The target is a transglycosylase SLT domain-containing protein from Bacteroidales.

Target sequence: MPALAFALCTASVAQDYQAIFEKEWIEAKKYTTRQKEIWEVVFSEFGLPVELAAAVVFPELLRYSALQNLMETVAIKALYLQGGTRGADFSIGRFQMKPSFAEALEHDWMQIPLRHEYEIYFDLADNVYARRARIRRLDNPEWQCIYLALFLKLLYRRFPELAEETATGQVRFCATAYNGSFRDSYEEIRRRAGRRFYHTDFMPTAATVYYSYSDIAVSYYKKTNGDRFW

Starting minibinder: FEFNAEKIAELMEEYFKEDVGEENLKSLDIEVLENKDEPDGEDELQVIIFKLNIETSDGTKYVIILEIVFNKKTYEVEVKTLSEEVSS

All structures and outcomes here come from comparing computed models, and none is measured.

Is Glu2→Lys, at a binder loop residue that only grazes target Gln82, expected to raise or lower affinity? It is expected to do neither, so the starting design remains the reference, the best design so far, on which each trial builds. The lysine finds no lasting contact, which probably explains why reversing the charge matters little.

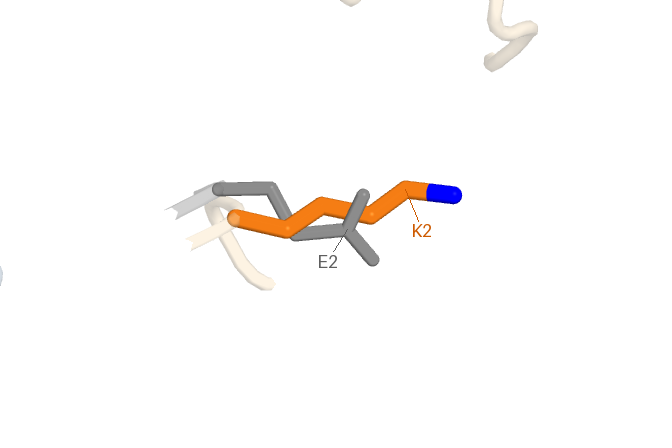
Glu2→Lys, with the old side chain gray and the new one orange; target residues, blue in close-ups, are too distant to appear here. The close-ups each come from a single predicted structure, whose polar contacts are dashed; only those that persist from model to model count as bonds in the text.

Binder Leu66, on the third strand, lightly brushes target Met71, Glu72 and Ala75. Does Leu66→Phe sacrifice binding strength? No, predicted strength is preserved, and the reference keeps leucine. The ring rests against Met71 and Ala75, so there seems to be room for extra bulk but little reward for it.

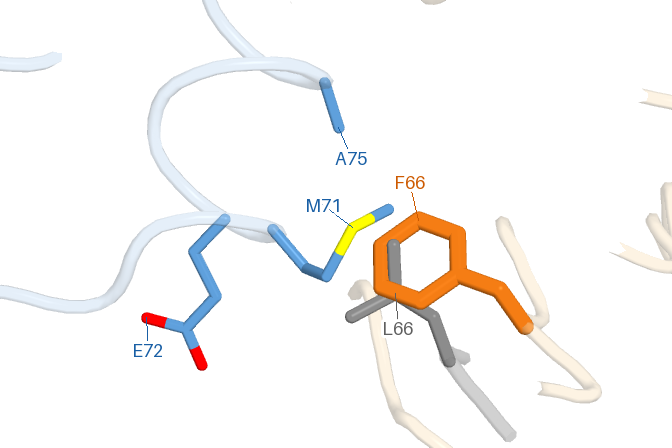
Leu66→Phe beside target Met71, Glu72 and Ala75.

On the same strand, binder Ile68 packs against target Leu79. What consequence does Ile68→Ala have? Predicted binding becomes weaker, and isoleucine stays. The variant cannot be placed reliably on the target, but a methyl group is plausibly too short to maintain this hydrophobic contact.

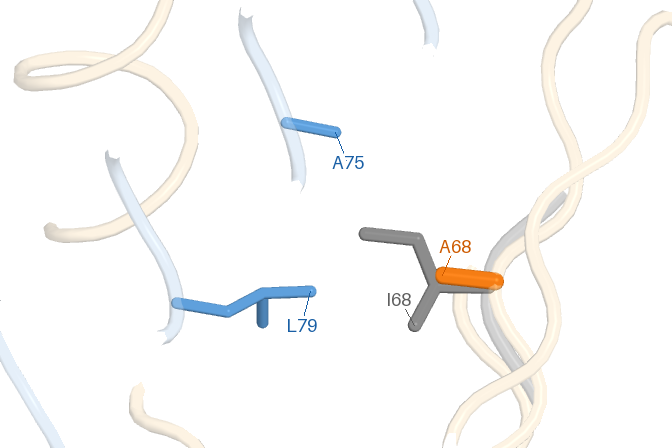
Ile68→Ala, overlaid on the reference pose, with target Ala75 and Leu79.

Met12, in the binder's first helix, lies against target Val74 and Ala75. Is binding gained or reduced with Met12→Leu? It is predicted to be greatly reduced, and the replacement is dropped. No dependable pose emerges. Leucine is also hydrophobic, but its branching may fit poorly where slender, flexible methionine meets the target helix.

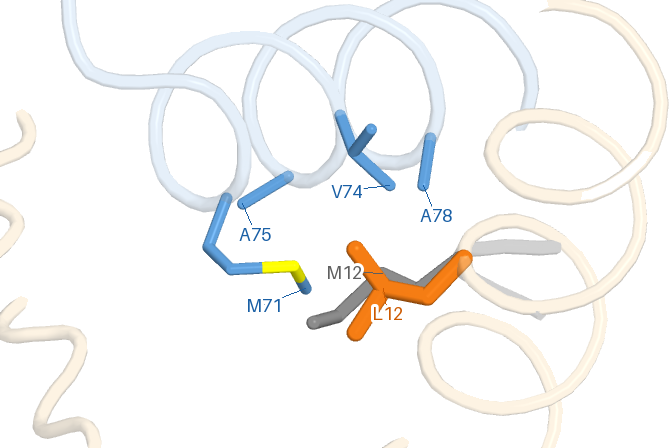
Met12→Leu, overlaid on the reference pose, with target Met71, Val74, Ala75 and Ala78.

Does binding go down with Met12→Ile, at that same contact with target Val74 and Ala75? Yes, predicted binding falls sharply, so methionine stays. Again the bound arrangement is uncertain. Isoleucine branches even nearer the backbone, and the two trials suggest that shape matters here as well as hydrophobicity.

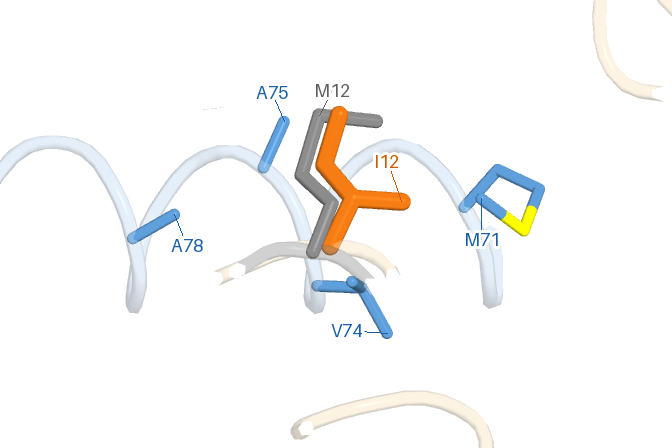
Met12→Ile, overlaid on the reference pose, with target Met71, Val74, Ala75 and Ala78.

One helical turn along, binder Tyr15 touches target Val74, Lys77, Ala78, Leu81 and Ile135. Would Tyr15→Phe disrupt binding? No, it greatly enhances predicted binding, and this variant becomes the reference. The ring keeps the same neighbors and loses only its hydroxyl. This largely nonpolar patch probably penalizes burying a polar group without a hydrogen-bond partner.

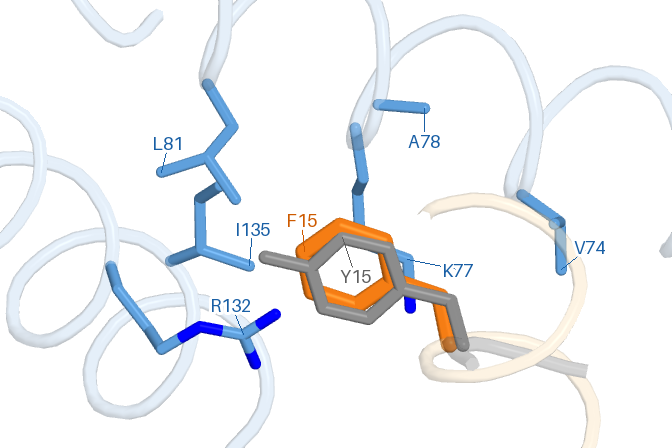
Tyr15→Phe among target Val74, Lys77, Ala78, Leu81, Arg132 and Ile135.

Binder loop residue Asn4 makes a backbone hydrogen bond to target Gln82. Is Asn4→Leu expected to enhance or reduce affinity? A large reduction is expected, and asparagine is retained. There is no trustworthy pose to explain the loss. Leucine has the same backbone atoms, but asparagine may help the loop adopt the shape that presents them.

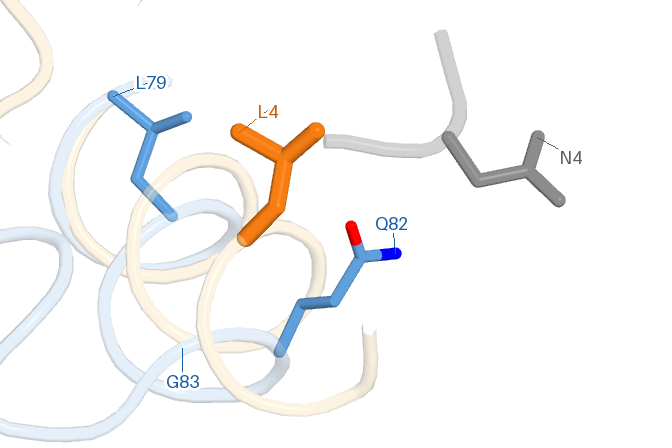
Asn4→Leu, overlaid on the reference pose, with target Leu79, Gln82 and Gly83.

Leu11, in the binder's first helix, rests on target Ala78 and Leu81. Does Leu11→Asp sacrifice binding strength? No, predicted strength improves, and Asp11 joins the reference. It keeps both contacts and adds a salt bridge to target Arg132. An acid may suit this border between nonpolar and positively charged surface, although the bridge is absent from later models and may not be the whole explanation.

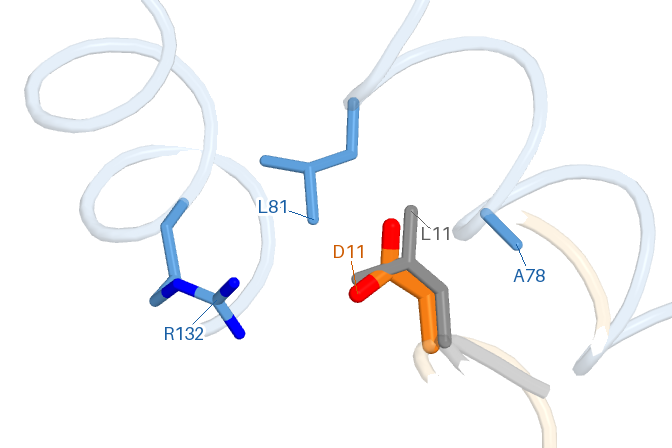
Leu11→Asp beside target Ala78, Leu81 and Arg132.

In the same helix, binder Glu18 forms a salt bridge with target Arg136. What does Glu18→Ile do to binding? Modelled binding becomes far weaker, so glutamate stays. Isoleucine makes no consistent target contact, though binder Val77 gains one with target Gly87. Losing the charge pairing is the likely cost.

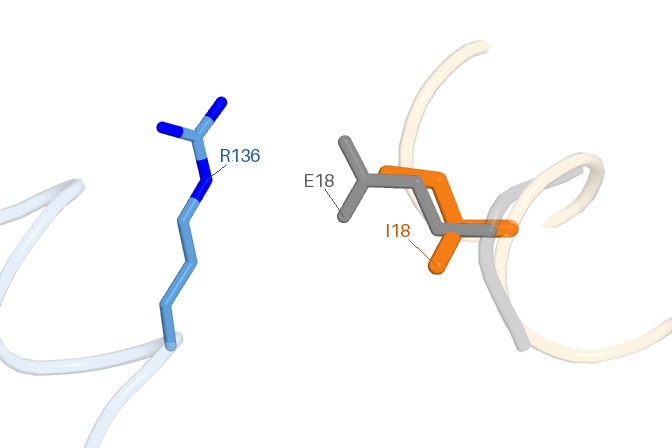
Glu18→Ile beside target Arg136.

Binder loop residue Phe3 touches target Leu79, Gln82 and Gly87. Glu14 in the binder's first helix pairs with target Arg132, and Tyr75 on its fourth strand leans on target Arg86. Is binding gained or reduced with Phe3→Met, Glu14→Tyr and Tyr75→Lys together? It is predicted to be much reduced, and none is kept. The variant has no reliable placement. Removing a ring, losing a salt bridge and putting lysine near arginine could each hurt, but this trial cannot separate them.

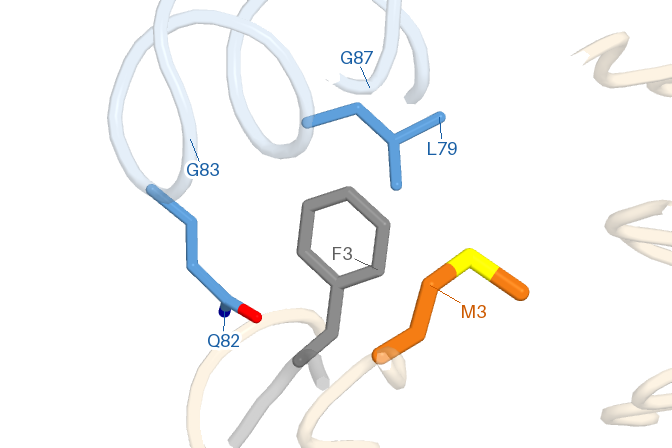
Phe3→Met beside target Leu79, Gln82, Gly83 and Gly87.

In the binder's first helix, Ile8 contacts target Ala78, Leu79 and Gln82, while Phe16 covers target Leu70, Met71 and Val74. Binder Leu52, on the second strand, also meets Met71. Does binding go down after Ile8→Leu, Phe16→Val and Leu52→Ala? No, predicted binding goes up, and all three enter the reference.

Leu8 and Ala52 keep their predecessors' partners, whereas Val16 reaches only Val74. Binder Val20 now packs against target Leu70, and binder Leu66 against target Met71. The smaller side chains may let their neighbors settle closer, but no single replacement can take the credit.

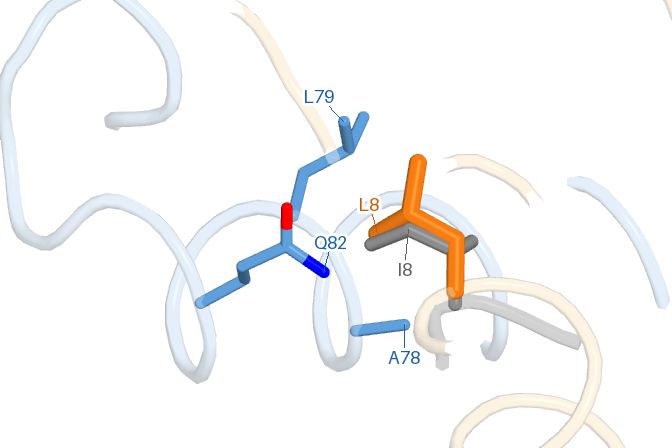
Ile8→Leu beside target Ala78, Leu79 and Gln82.

Along that helix, binder Asp11 now touches target Ala78 and Leu81, and binder Met12 touches target Val74 and Ala75. Binder Phe15 sits among target Val74, Lys77, Ala78, Leu81, Arg132 and Ile135. Would Asp11→Lys, Met12→Phe and Phe15→Tyr together disrupt binding? Yes, predicted binding is severely disrupted, and the reference stands. No convincing pose is found. Restoring the hydroxyl reverses an earlier gain, but a positive charge near Arg132 and a rigid ring at position 12 may also contribute.

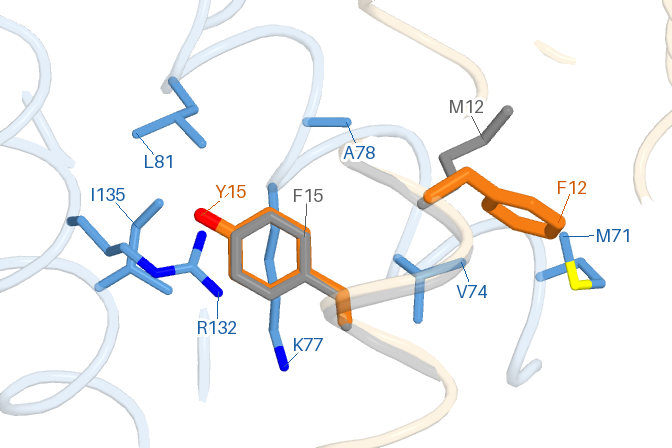
Phe15→Tyr and Met12→Phe, overlaid on the reference pose, with target Met71, Val74, Lys77, Ala78, Leu81, Arg132 and Ile135.

The binder's terminal Phe1 lies on target Gly83 and Arg86, and its Met12 on target Val74 and Ala75. Its fourth-strand Thr81 hydrogen-bonds to target Asn69 and Glu72, the latter also through the backbone. Are Phe1→Trp, Met12→Tyr and Thr81→Arg together expected to enhance or reduce affinity? They are expected to reduce it, and are set aside.

Trp1 touches target Gln82 and Gly83. Tyr12 keeps methionine's partners, meets target Met71 and hydrogen-bonds to its backbone. Arg81 trades threonine's hydrogen bonds for packing on Met71 and Glu72 and a salt bridge to the latter. Elsewhere, binder Asp19 and Ile54 gain contacts with target Val74 and Met71, respectively, while binder Leu8, Glu18 and Val20 lose theirs with target Gln82, Arg132 and Leu70. The larger side chains may collectively shift the interface, costing more than they add.

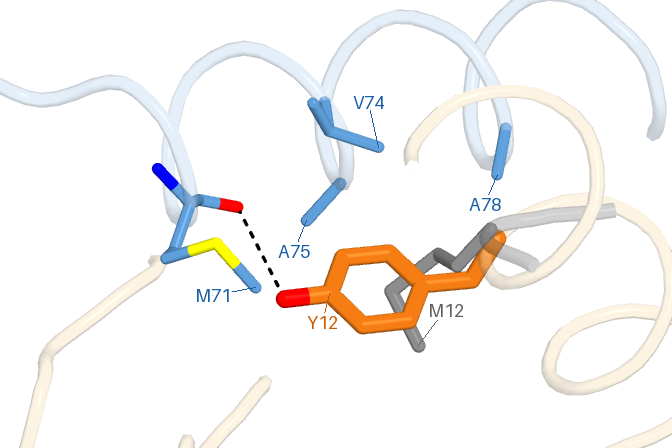
Met12→Tyr beside target Met71, Val74, Ala75 and Ala78.

Binder Lys80, on the fourth strand, just reaches target Glu72. Does Lys80→His sacrifice binding strength? No, computed strength is about the same, and the reference is unchanged. Histidine skims target Glu72 and Met203, while binder Thr81 loses its backbone hydrogen bond to Glu72. Position 80 appears peripheral, and that bond may be dispensable.

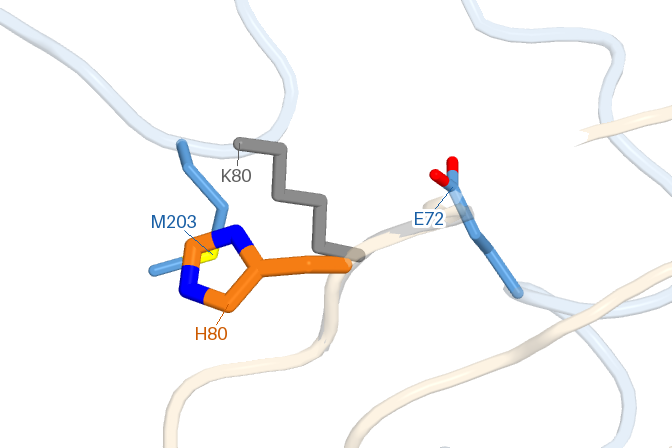
Lys80→His beside target Glu72 and Met203.

What consequence does Phe1→Gly have, given that this binder ring rests on target Gly83 and Arg86? Predicted binding is essentially unchanged, and phenylalanine stays. Glycine holds no stable contact, suggesting that packing at this chain end contributes little.

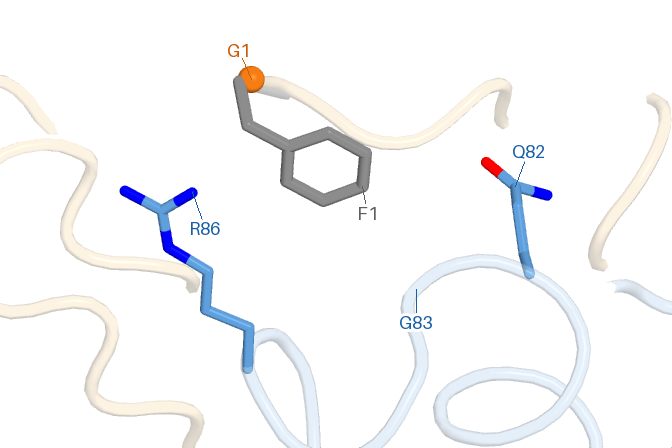
Phe1→Gly beside target Gln82, Gly83 and Arg86.

The best design overall carries Ile8→Leu, Leu11→Asp, Tyr15→Phe, Phe16→Val and Leu52→Ala, and is predicted to bind far better than the start, with a confidently modelled interface.

Final sequence: FEFNAEKLAEDMEEFVKEDVGEENLKSLDIEVLENKDEPDGEDELQVIIFKANIETSDGTKYVIILEIVFNKKTYEVEVKTLSEEVSS

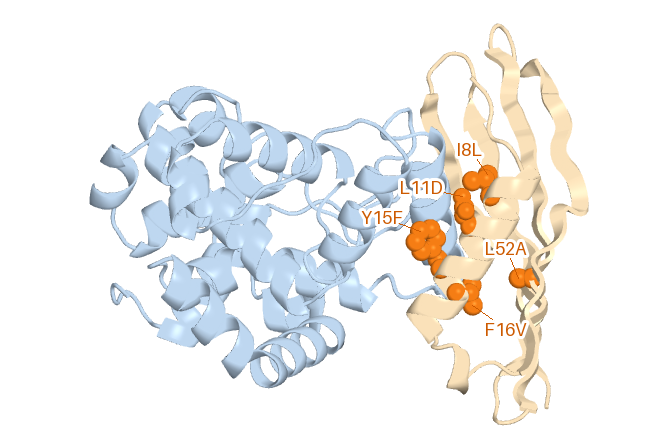
The final complex, with the target pale blue, the binder pale orange and the side chains that differ from the start as orange spheres.

The predictions favor a binder that covers the target helix from Leu70 to Gln82 with closely fitting nonpolar side chains. The clearest binder preferences are phenylalanine over tyrosine at 15, methionine over leucine or isoleucine at 12, and isoleucine over alanine at 68. Leu8, Val16 and Ala52 are favored as a set.

Around this core, the models favor acids at binder positions 11 and 18, near target Arg132 and Arg136, and asparagine at 4, by target Gln82. Binder Asp19 pairs with target Lys77, and binder Thr81 bonds to target Asn69 and Glu72, though neither is tested alone. Binder positions 1, 2, 66 and 80 tolerate the single replacements tried without benefit. The predictions argue against branching at 12, a hydroxyl on the ring at 15, trimming 68, swapping the polar residues at 4 or 18 for aliphatic ones, and enlarging 1, 12 and 81 together.